User: How does this 70-residue minibinder sit on its target, a short-chain dehydrogenase/reductase from Actinomycetes?

Target: MGVLLAEKMRAQGFGQIIAMSSAAGERVRRANFVYGSTKAGLDGFYLGLSEALREYGVRVLVIRPGQVRTRMSAHLKEAPLTVDKEYVANLAVTASAKGKELVWAPAAFRYVMMVLRHIPRSIFRKLPI

Starting design: QPHFEIYPFKNGSLILIPEEGVVIFEYPKPATEEYKKELEELKEKYKDKFDGVIKIDKNGRLFLFLFPLH

Reply: Every structure and binding outcome here is a prediction from modelled complexes, with nothing measured. The binder's strand 3 pairs with a target strand through a backbone hydrogen bond from F25 to target Q16. On strand 5, F63, F65 and F67 cover a hydrophobic target patch that includes I18, M20, A89 and V93. On strand 4, D51 forms salt bridges with target R71 and K85, and K55 with target E86. Strands 1 and 2 meet the target's N-terminal end. This design is the first incumbent, the one each candidate is built on until something beats it.

User: Does I15A+V22S improve complementarity at the interface?

Reply: Yes, predicted binding improves, and this candidate becomes the incumbent. On strand 2, A15 gives up the isoleucine's contact with target L5. On strand 3, V22 only grazes target I18, A19 and Y46, whereas S22 settles against M20. Binder P2 and F4 also gain target L42 and F45. Smaller side chains may let the sheet seat differently, though neither mutation can be credited alone.

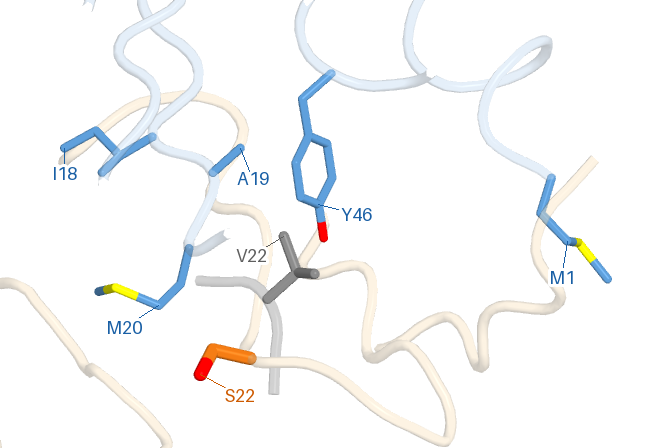
V22S is shown near target M1, I18, A19, M20 and Y46, with the old side chain gray, the new one orange and target residues blue. Each close-up shows one of several predicted models, with close polar atoms joined by dashes; the description keeps to bonds found in a majority of the models.

User: What's the effect of P8E+L16E+K47R on binding?

Reply: Negative, by prediction, so the incumbent stays. On strand 2, L16 rests against target L5, while E16 merely brushes M1. Position 8 makes no lasting contact either way, and position 47 keeps its bond to target R71. The binder shifts, losing the new P2 and F4 contacts with target L42 and F45, which may contribute.

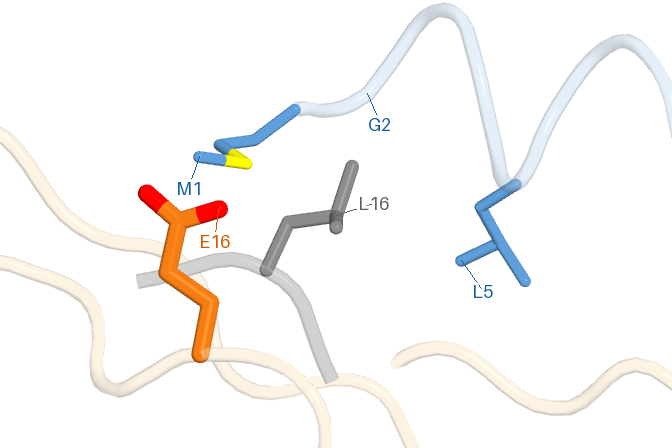
L16E is shown with target M1, G2 and L5.

User: If K47R alone were made, would binding suffer?

Reply: No, it is expected to hold steady, and the mutation is not kept. This loop residue hydrogen-bonds to target R71 through its backbone, which lysine and arginine supply equally. The previous loss therefore probably involves P8E or L16E.

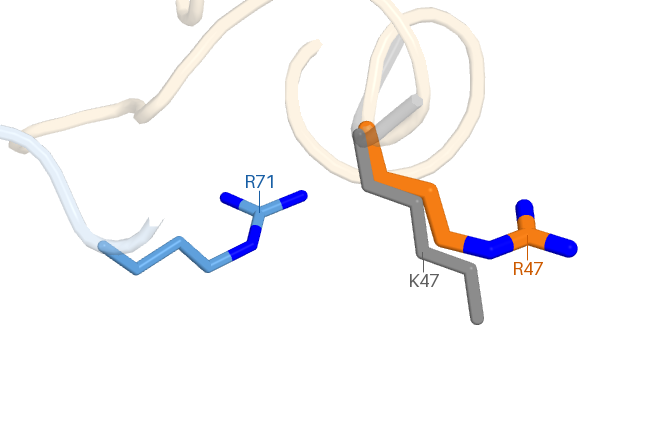
K47R is shown beside target R71.

User: How would binding shift if the binder took on L16E+V23L+F25L?

Reply: It is predicted to weaken, so the incumbent stands. E16 trades target L5 for M1, and L23, like the valine, only skims the target. L25 lacks the backbone hydrogen bond that the incumbent's F25 makes with target I18. Looser strand pairing is one possible cause.

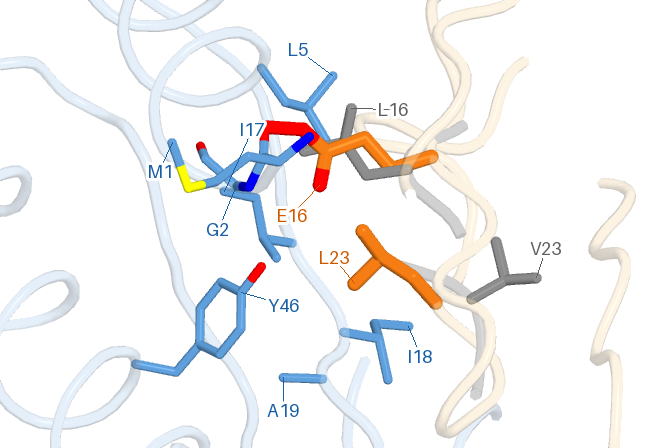
V23L and L16E appear with target M1, L5, I17, I18 and A19.

User: Does V23L by itself leave binding unchanged?

Reply: Yes, computed binding is essentially unchanged, as is the incumbent. Either side chain on strand 3 makes only glancing contact around target I18 and M20. That points toward L16E or F25L in the preceding candidate.

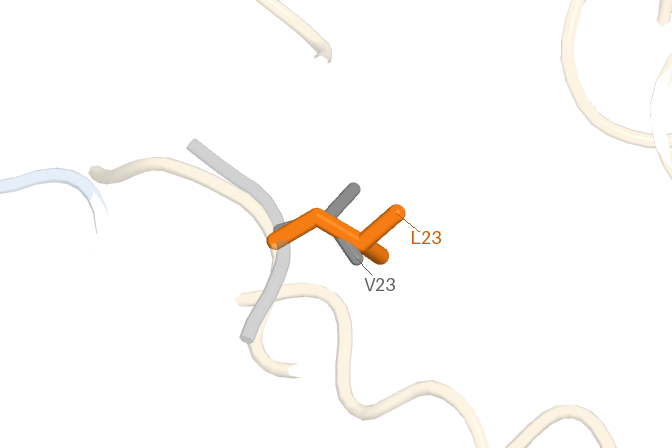
V23L is shown with no target residue near enough to draw.

User: Would P2E+F25V+F65Y be a step backward?

Reply: Yes, predicted binding worsens sharply, and the candidate is dropped. In the incumbent, P2 lies against target L42 and F45, F25 pairs with I18, and F65 covers M20, A89, A92 and V93. The candidate cannot be placed reliably, so its contacts are unknown. A charge or hydroxyl could be costly on these oily surfaces, but that is inference.

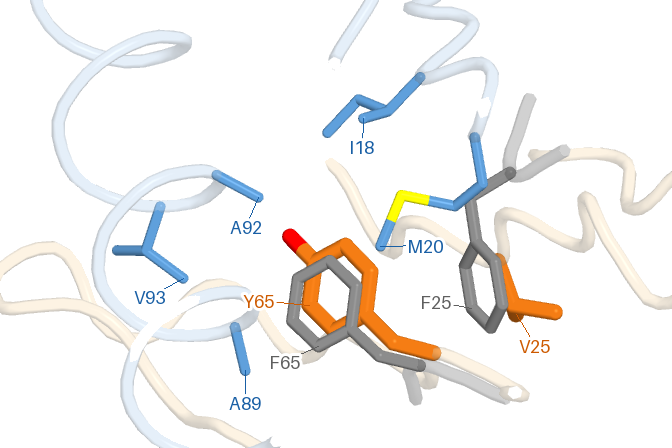
F65Y and F25V appear with target I18, M20, A89, A92 and V93.

User: Does P18Q+F63E give a better fit to the target?

Reply: No, modelled binding worsens, and the incumbent remains. F63 presses on target I18 and V93, which E63 scarcely reaches, while binder position 18 stays marginal near target L42. Binder Y27 gains target Q12 and F14, apparently without compensating. Putting a carboxylate on a hydrophobic patch is the likelier cause, though it is not isolated.

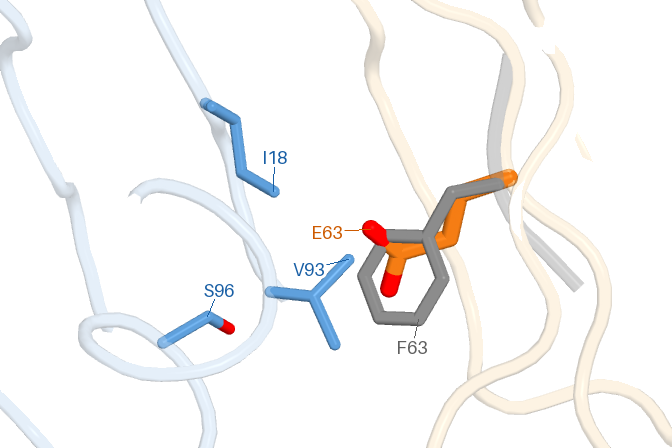
F63E is shown with target I18, V93 and S96.

User: What does D51Y+F65W do to binding?

Reply: Negative, and strongly so in the prediction, so neither mutation is kept. No dependable binding arrangement emerges. Tyrosine cannot reproduce D51's salt bridges to target R71 and K85, and tryptophan may be too bulky for F65's place between target M20 and the helix bearing A89. Either or both could be responsible.

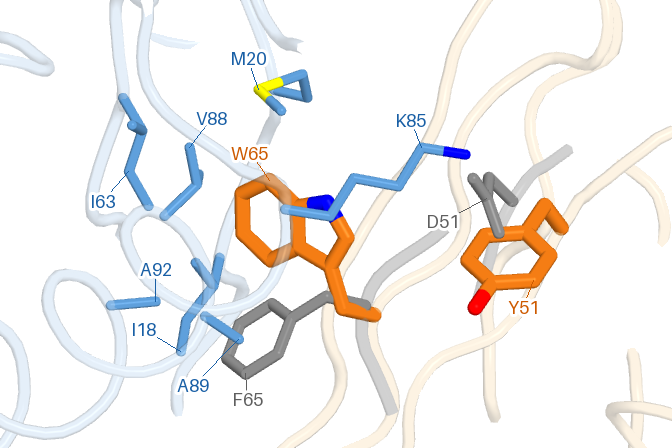
F65W and D51Y appear with target I18, M20, K85, V88, A89 and A92.

User: If V23N+R61M were made, would binding suffer?

Reply: Yes, it is predicted to suffer badly, leaving the incumbent in place. On strand 5, M61 loses the arginine's hydrogen bond to target S96, and N23 loses even the valine's faint contact with target I18 and M20. The whole binder moves. Asparagine suits strands less well than valine, so a disturbed sheet may add to the cost.

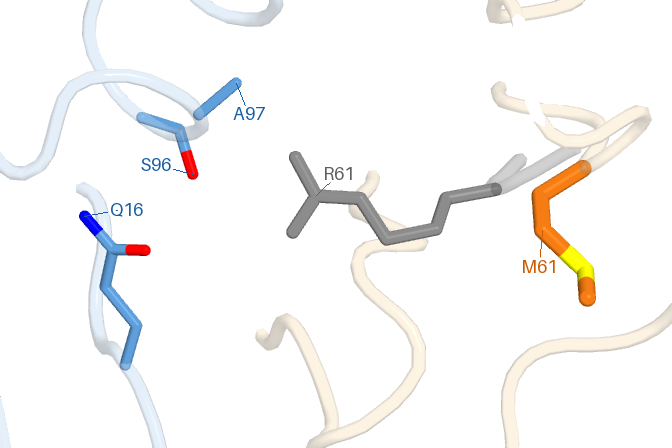
R61M is shown with target Q16, S96 and A97.

User: How would binding respond to E26A+F65G+F67R?

Reply: It is expected to weaken greatly, and the candidate is set aside. Alanine cannot make E26's salt bridge to target K8, glycine removes the F65 ring, and arginine puts a charge where F67 meets target M20, V68, K85 and V88. The modelled placement is too uncertain to show new contacts, but stripping the hydrophobic face plausibly matters.

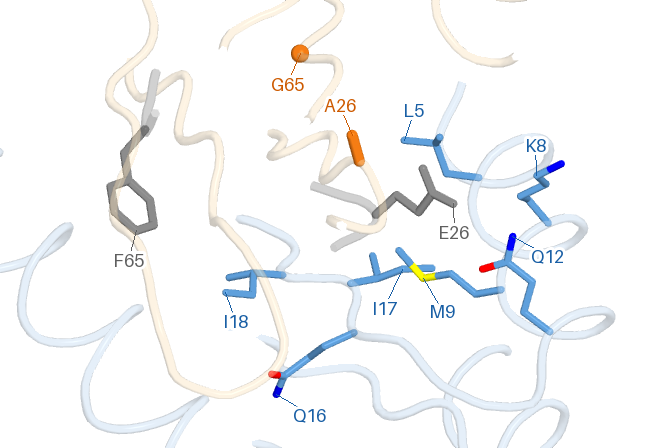
E26A and F65G appear with target L5, K8, M9, Q16 and I18.

User: Does P2L+S22V+Y27F leave binding unchanged?

Reply: No, predicted binding goes down, and the incumbent holds. L2 keeps the proline's contacts with target L42 and F45. Restoring V22 loosens the contact with target M20, and F27 lacks the backbone hydrogen bond between Y27 and target Q16. This fits a preference for serine at 22 without proving it.

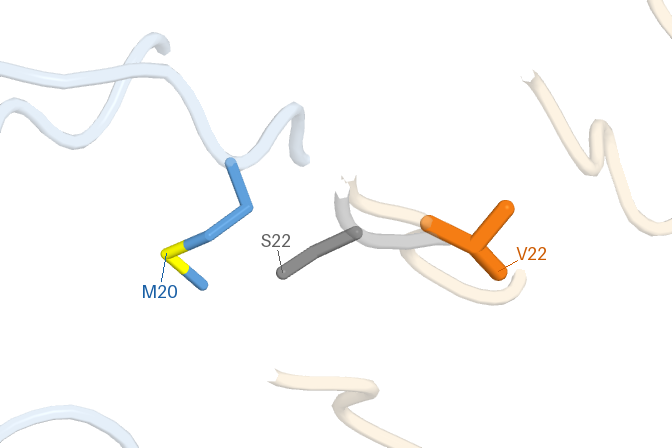
S22V is shown beside target M20.

User: Would F4L+V23T+F25Y set this binder back?

Reply: Yes, computed binding worsens, so none is carried forward. On strand 1, F4 lies against target M1 and F45, while the smaller L4 hardly reaches M1. T23 remains peripheral, and Y25 preserves the backbone bond to target I18. Lost packing at position 4 may contribute, as may the contacts that binder G12 and E26 lose with target K8.

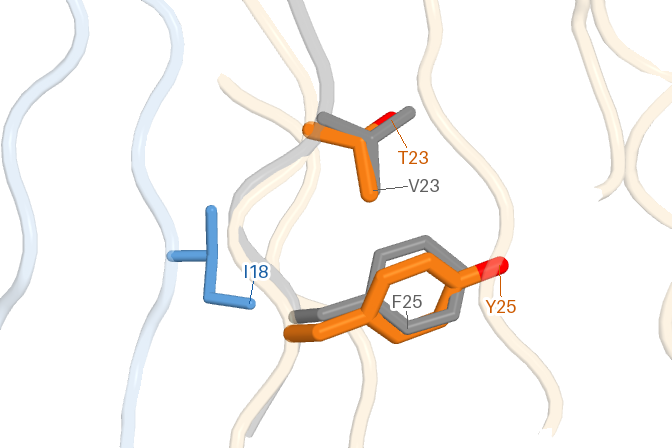
F25Y and V23T appear with target I18.

User: Does L14Q+L16E+P18Y improve complementarity with the target?

Reply: Yes, predicted binding improves, and all three strand 2 mutations join the incumbent. Q14 rests on target L5, where L14 only skims K8. E16 keeps the leucine's contact with target L5, adds V3 and L4, and hydrogen-bonds to the backbone of L4 and L5. Y18 bonds to the backbone of target G2, replacing a proline that hardly engages.

A carboxylate suits the exposed backbone NH groups at the start of a helix, so E16 may act as a cap. Both earlier candidates with L16E lack these bonds, suggesting that its value depends on its neighbours.

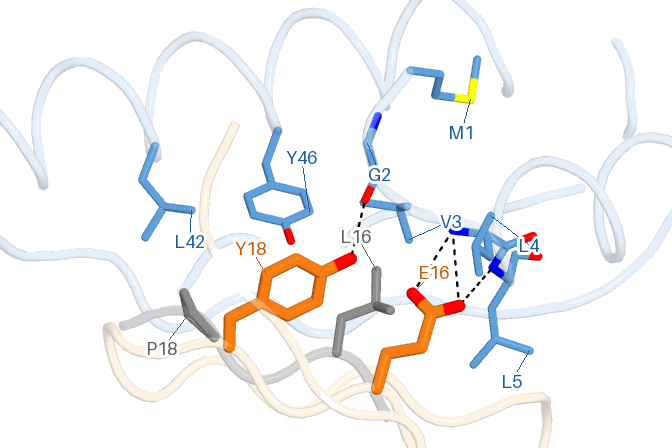
L16E and P18Y appear with target G2, V3, L4, L5, L42 and Y46.

User: What's the effect of Q14N?

Reply: Neutral, as modelled, so Q14 stays. The shorter asparagine only brushes target L5 and K8, where glutamine sits against L5. That packing seems to contribute little by itself.

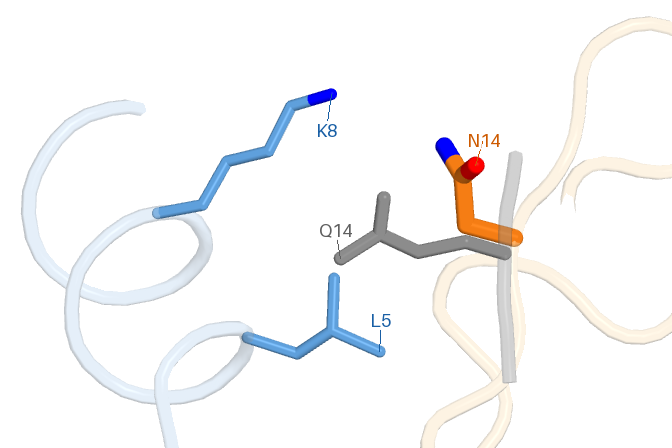
Q14N is shown with target L5 and K8.

User: Would binding suffer with E20I+F63W?

Reply: Yes, it is predicted to suffer greatly, and the incumbent is retained. In a binder loop, I20 has less contact with target L42 than E20 does. W63 still covers target I18 and V93 but no longer S96. These modest changes don't explain so large a drop.

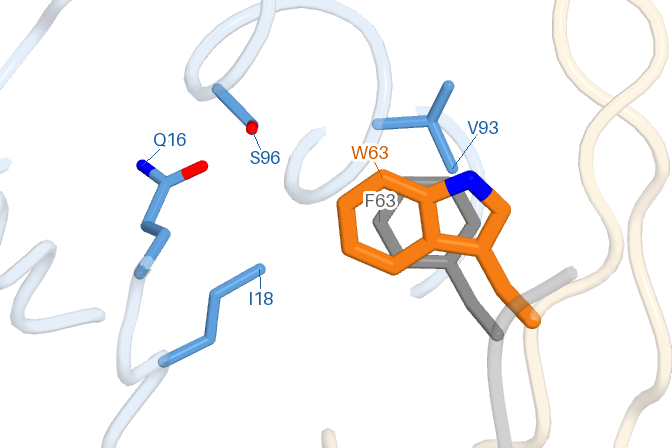
F63W is shown with target Q16, I18, V93 and S96.

User: How would binding shift with F25H?

Reply: It would probably not shift, according to the prediction, so F25 remains. In this incumbent, F25 only grazes target L5, M9 and Q16, and histidine is similarly loose near M9, Q16 and I17. So lightly engaged a site can apparently accept a more polar ring.

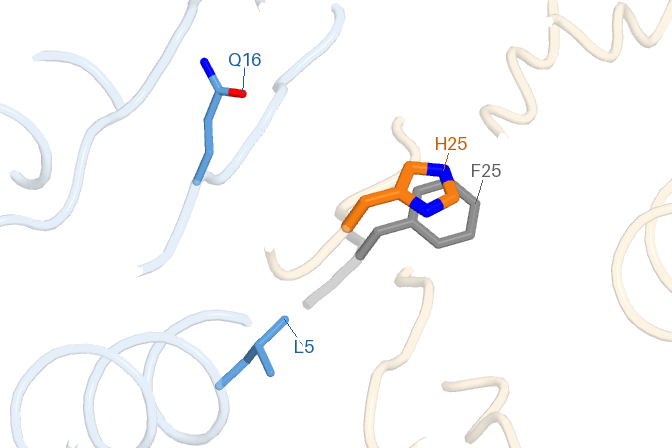
F25H is shown with target L5 and Q16.

User: Does K55A leave binding where it is?

Reply: No, predicted binding goes up, making this the incumbent. On strand 4, alanine gives up the lysine's salt bridge to target E86, hydrogen bond to N90 and contact with V93, keeping only A89. Binder D51 also loses its salt bridge to target K85. In exchange, D57 reaches target V93, and F65 gains I18 and M20. The small side chain may let the hydrophobic face seat more closely, outweighing polar bonds that must compete with water.

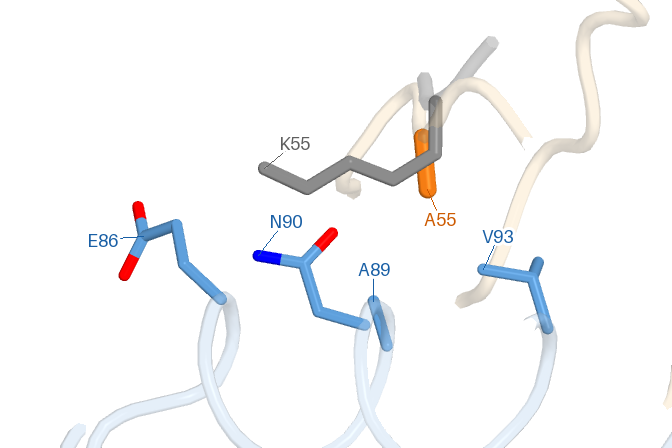
K55A is shown with target E86, A89, N90 and V93.

User: Would F25L+E26N+K47R be a step backward?

Reply: Yes, modelled binding worsens, and the incumbent stays. N26 gains a backbone bond with target Q16 but forfeits the salt bridge to K8. L25 remains marginal, and R47 keeps its bond to target R71. The binder shifts, pulling V53 off target E86 and A55 off A89. Since K47R alone is neutral in an earlier incumbent, the other two mutations are likelier causes.

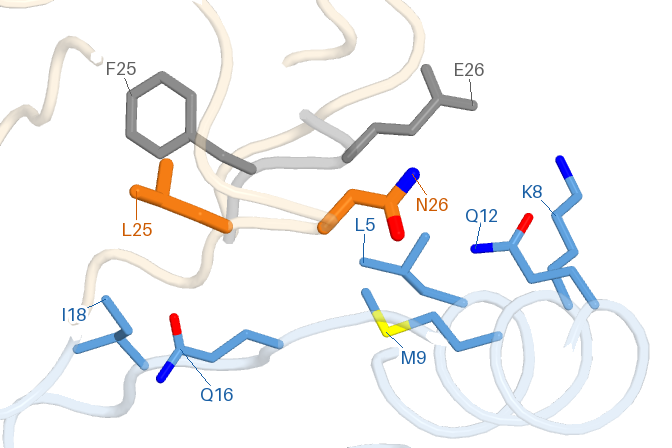
E26N and F25L appear with target L5, K8, M9, Q12, Q16 and I18.

User: Which design is best overall?

Reply: The one carrying L14Q+I15A+L16E+P18Y+V22S+K55A. It is predicted to bind far better than the starting design, and its interface is modelled with confidence.

Final design: QPHFEIYPFKNGSQAEIYEEGSVIFEYPKPATEEYKKELEELKEKYKDKFDGVIAIDKNGRLFLFLFPLH

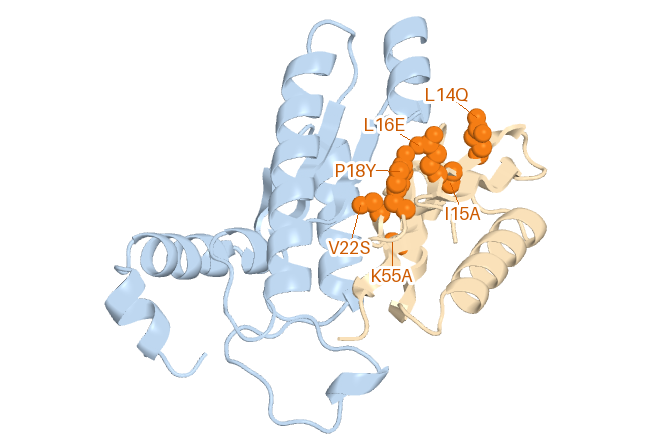
The whole final complex is shown with the target pale blue, the binder pale orange and the side chains that differ from the start as orange spheres.

User: What does this target want from a binder?

Reply: The predictions favor a hydrophobic face on strand 5, with phenylalanines at 63, 65 and 67 covering target I18, M20, V68 and the helix from K85 to V93. Beside it, they favor acidic D51 against target R71, compact V53, and a small residue at 55. K55A is the only gain isolated to one mutation.

At the target's N-terminal end, they favor E16 bonding to the backbone of L4 and L5, when accompanied by Y18 and an amide side chain at 14. Acidic E26 complements target K8, and the small A15 and S22 are favored as a pair. Conservative changes at binder positions 23 and 47, or histidine at 25, make little predicted difference.

They argue against putting charge, extra bulk or glycine in the phenylalanine row, and against replacing D51, E26 or R61, although those warnings all come from combined mutations. Nor is every salt bridge worth keeping: at 55, the predictions favor giving one up, apparently for closer hydrophobic packing nearby.